Antibody replacements against a Pasteurellaceae ANR family regulator

The target is an ANR family transcriptional regulator from Pasteurellaceae: MKQKLKDQVKFDRFKHFSEEAASLERKGDYKNASNAWSDASRNATNEINKKWCNNRADFCDRVAKKPF

The starting antibody Fv, numbered sequentially along each chain, is: VH: QVQLQQSGPRLVRPSQTLSLTCAISGDSISADGQYWSWIRQSPSRGLEWLGRTRYKTSWNNYYAVSVKSRITVNPDTSRNQFTLQLNSVTPEDTALYYCARPGEDENANDVLGYWGQGTLVTVSS VL: QSALTQPASVSGSPGQSITISCTGTSSDVGGLVFASWYQQHPDKAPKVLLYDVSKRPSGVSSRFSGSKSGNTASLTISGLQAEDQADYHCSSYPAVPKTVFGGGTKLTVL

Every structure and binding outcome here is computed, with no measurement behind it.

The first design is heavy R52K/N60I. Heavy R52 has no steady partner, while heavy N60 rests on target K31 and hydrogen-bonds to target D61. The design is predicted to bind more tightly than the start and becomes the reference, on which designs are built until one betters it. Heavy K52 gains a hydrogen bond to target N35, and heavy I60 lies against target K31 and D61. Either the added bond or the nonpolar packing could be responsible.

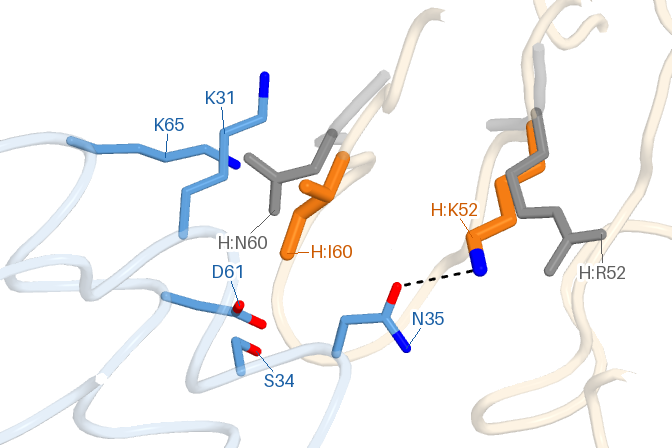
Heavy R52K/N60I near target K31, N35 and D61, with old side chains gray, new ones orange and target residues blue. In every panel, a dashed line is a polar contact in that particular model; the text follows the consensus of the predictions, so the two can differ.

Heavy T57D with light P97T changes a threonine lying against target D58 and R62 and a proline grazing target N32 and N35. Predicted binding is far weaker, and both are dropped. The antibody cannot be placed reliably, so repulsion between the new aspartate and target D58 is only a plausible cause.

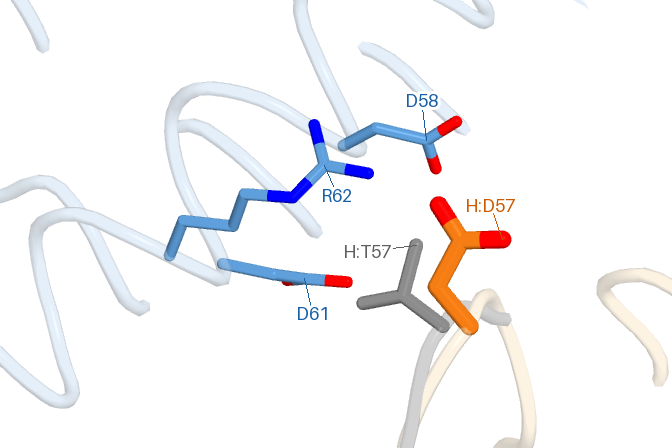
Heavy T57D laid onto the reference pose, beside target D58, D61 and R62.

Heavy T57K with light F34D replaces the same threonine and a ring that sits against target R13, H16 and F17. This design is expected to be a much weaker binder than the reference. Its position is uncertain, but aspartate probably cannot replace aromatic packing on that patch.

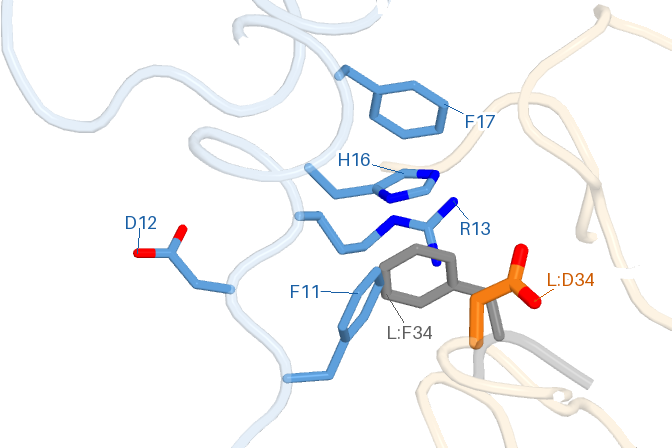
Light F34D with target F11, R13, H16 and F17.

Heavy N107R with light F34Y alters that ring again, along with an asparagine whose backbone bonds to target N43. The pair is predicted to bind far worse, and no dependable pose emerges. The added hydroxyl may fit poorly, or the arginine may be repelled by target R42.

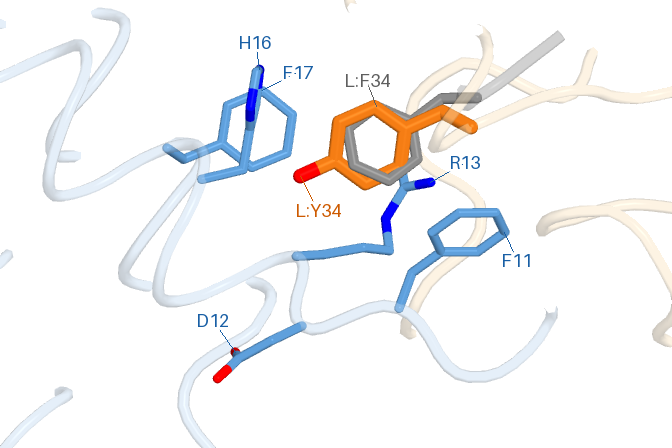
Light F34Y beside target F11, R13, H16 and F17.

In heavy Y35R/A108L, the original tyrosine touches and hydrogen-bonds to target N35, and the alanine brushes target R13 and R42. The prediction is much weaker binding. Heavy R35 bonds to target S38 instead, heavy L108 meets target R13, and bonds from heavy Y62 to target N35 and heavy G103 to target R42 disappear. The new contacts apparently do not repay those losses.

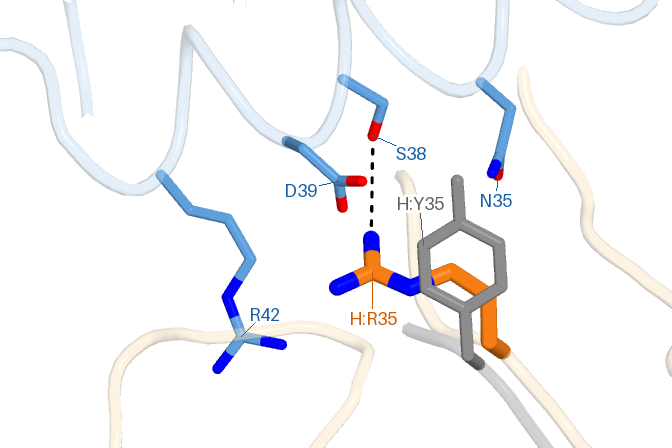
Heavy Y35R among target N35, S38, D39 and R42.

Light D52E/Y93E changes an aspartate salt-bridged to target R13 and a tyrosine that contacts target F17 and bonds to target N35 and D39. It is predicted to bind far more weakly. No trustworthy contacts are available, though trading a ring for negative charge beside target D39 looks unfavorable.

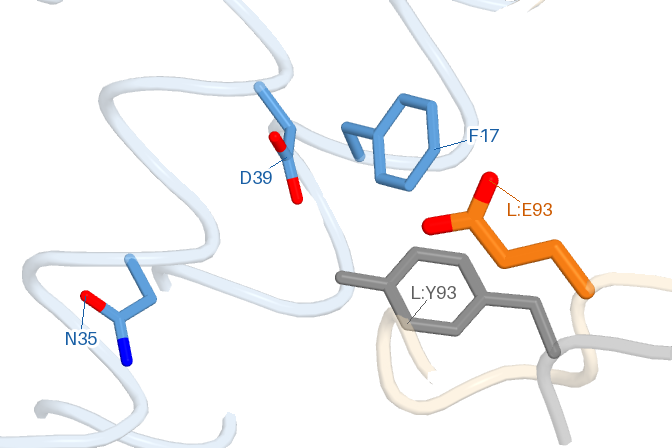
Light Y93E with target F17, N35 and D39.

Heavy N109H with light Y93V replaces that tyrosine and an asparagine bonded to target D39 and R42. A much weaker binder is expected, and its placement is unresolved. Changing two hydrogen-bond partners of target D39 at once may be the cost.

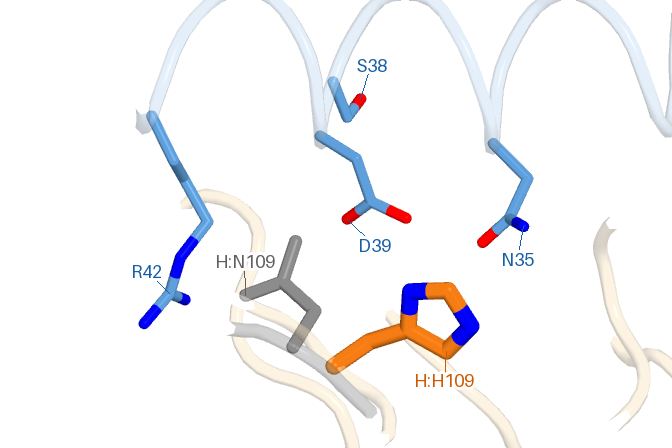
Heavy N109H near target D39 and R42.

Heavy I60N with light V96N restores the starting asparagine beside target K31 and D61 and replaces a valine nestled among target E20, N32, N35 and A36. The design is predicted to bind worse. Heavy N60 bonds to target D61 and K65, and light N96 to target N35, but heavy K52 and Y62 lose their bonds to target N35. The new light-chain amide may suit this snug site less well than valine.

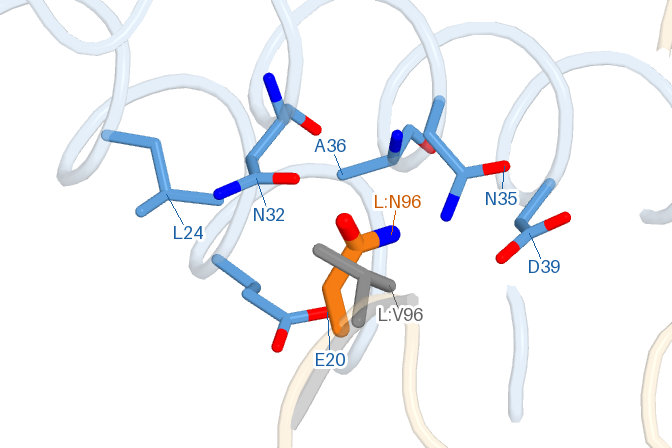
Light V96N among target E20, N32, N35 and A36.

Heavy N107Y/D110W changes the residues that supply a backbone bond to target N43 and a salt bridge to target R13. Weaker binding is predicted. Heavy Y107 only skims target R42, while heavy W110 settles against target F17 and D39. That packing seems not to offset the loss of both original contacts and of the heavy Y62 and G103 bonds to target N35 and R42.

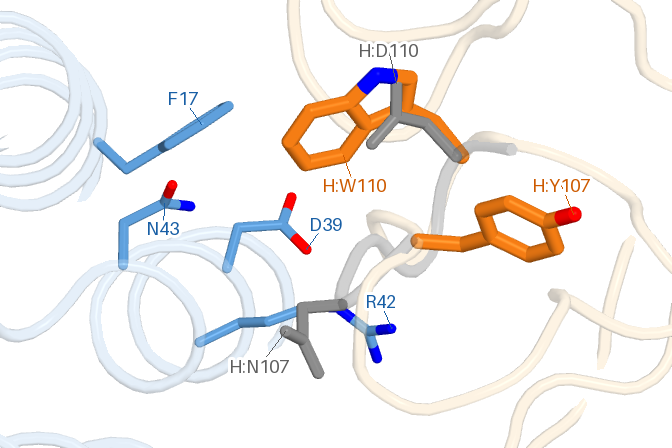
Heavy N107Y/D110W near target F17, D39, R42 and N43, with the old binder laid onto the new pose.

Heavy Y35S/R54Y replaces the tyrosine on target N35 and an arginine that bonds to target S34 and pairs with target D61. It is predicted to bind far worse. The pose is unreliable, but giving up both the ring and the salt bridge is a likely cause.

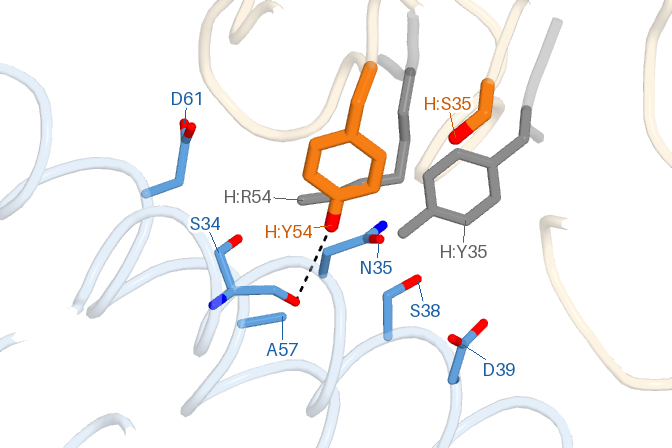
Heavy Y35S/R54Y with target S34, N35 and D61.

Heavy K56R/E106T replaces a lysine in faint contact with target N54, D58 and D61 and a glutamate with no steady partner. This design is expected to be a stronger binder and becomes the reference, retaining heavy R52K/N60I. Heavy R56 hydrogen-bonds to target S38 and N54, lies along target A57 and D58, and forms a salt bridge with the latter. Arginine's broad guanidinium group can serve several partners, which may contribute. Heavy T106 stays out of steady contact, but removing its charge could also matter.

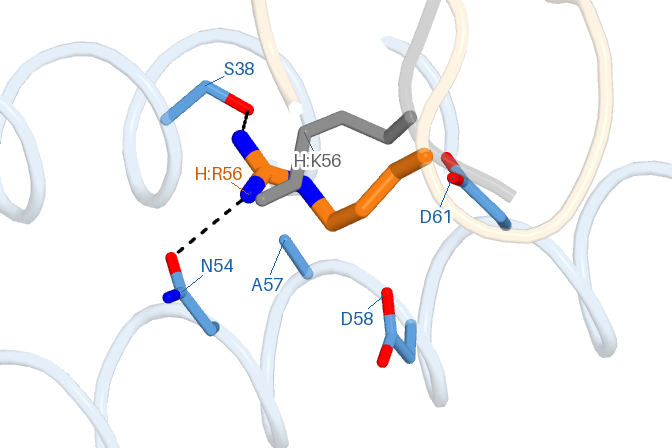
Heavy K56R with target S38, N54, A57 and D58.

Heavy I60Q/P102E changes an isoleucine now resting on target K31, D61 and K65 and a proline that brushes target R42. It is predicted to bind much more weakly than the new reference. Heavy Q60 makes only glancing contact, and although heavy E102 salt-bridges to target R42, bonds from heavy Y62, G103 and N107 vanish. Reduced packing and a loop reshaped by losing proline could both be involved.

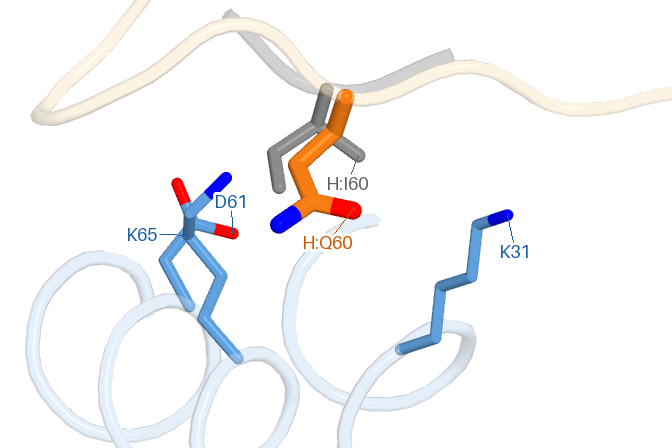
Heavy I60Q beside target K31, D61 and K65.

Heavy N107Y with light D52Y replaces the asparagine at target N43 and the aspartate paired with target R13. A far weaker binder is expected. No clear pose is found, but tyrosine cannot keep that salt bridge, which may be part of the reason.

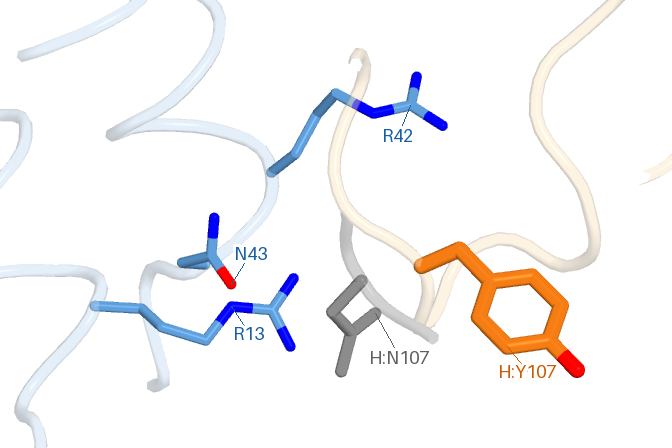
Heavy N107Y with target R13, R42 and N43.

Heavy I60N with light V96N recurs on the current reference, where the isoleucine also reaches target K65 and the valine also reaches target F17. It is predicted to bind worse. Heavy N60 bonds to target D61 and K65, and light N96 bonds to target N32 and N35 but leaves target F17 and E20. On both references, extra hydrogen bonds seem a poor exchange for nonpolar packing.

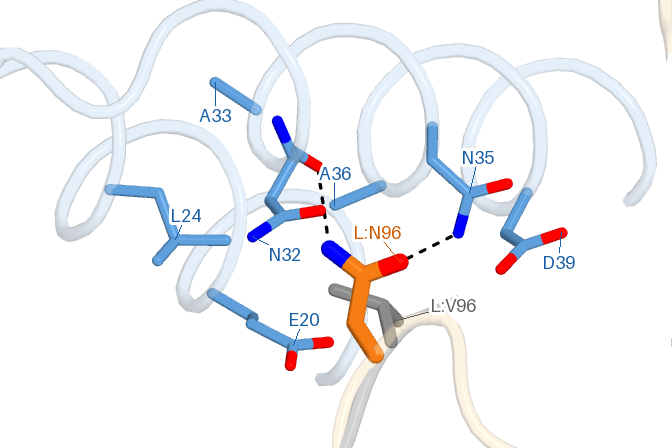
Light V96N near target E20, N32, N35 and A36.

Heavy R54G/D110S replaces the residues salt-bridged to target D61 and R13, respectively. The design is predicted to bind far more weakly. Neither new residue holds a steady contact, suggesting that at least one of these charge pairs is important.

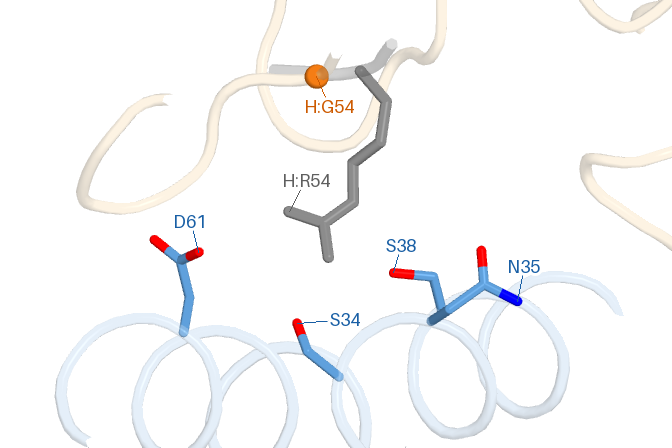
Heavy R54G with target S34, N35, S38 and D61.

Heavy K52L with light P97A changes the lysine bonded to target N35 and the proline grazing target N32 and N35. Much worse binding is predicted. Heavy L52 finds no steady partner, light A97 hardly reaches target N35, and light Y93 and V96 lose packing against target D39 and F17, respectively. The missing bond or a looser light-chain loop could account for this.

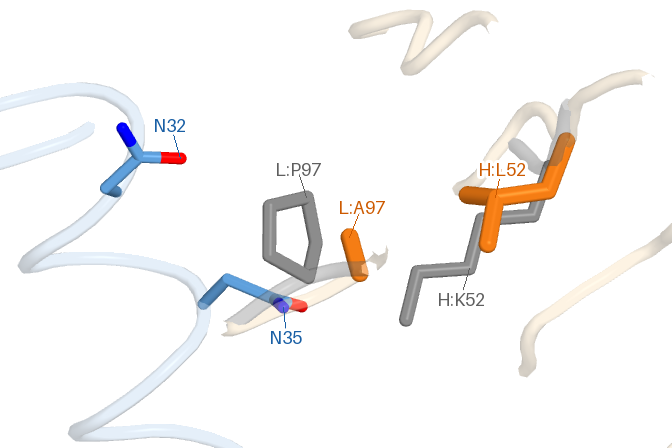
Heavy K52L and light P97A beside target N32 and N35.

The best design overall is heavy R52K/K56R/N60I/E106T with the light chain unchanged. It is predicted to bind far more tightly than the start, with moderate confidence in the modelled interface. Its sequence is: VH: QVQLQQSGPRLVRPSQTLSLTCAISGDSISADGQYWSWIRQSPSRGLEWLGKTRYRTSWINYYAVSVKSRITVNPDTSRNQFTLQLNSVTPEDTALYYCARPGEDTNANDVLGYWGQGTLVTVSS VL: QSALTQPASVSGSPGQSITISCTGTSSDVGGLVFASWYQQHPDKAPKVLLYDVSKRPSGVSSRFSGSKSGNTASLTISGLQAEDQADYHCSSYPAVPKTVFGGGTKLTVL

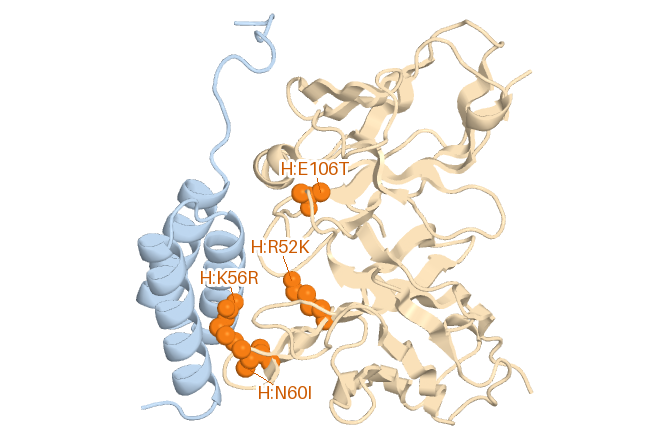
The final complex, with the target pale blue, the antibody pale orange and heavy R52K/K56R/N60I/E106T as orange spheres.

The predictions favor hydrogen-bonding side chains around target N35 and D39, supplied by heavy Y35, K52, Y62 and N109 and light Y93. They also favor complementary charges, with heavy R54 and R56 facing target D61 and D58, and heavy D110 and light D52 facing target R13. Nonpolar side chains appear preferred at light F34, on the target patch of F11, R13, H16 and F17, at light V96, near target F17 and A36, and at heavy I60, along target K31 and K65. The predictions argue against removing the salt bridges, making those packing residues more polar, or replacing heavy T57, P102 and N107 or light P97 in the ways tried. Because every design changes two residues, each single-position preference remains an inference.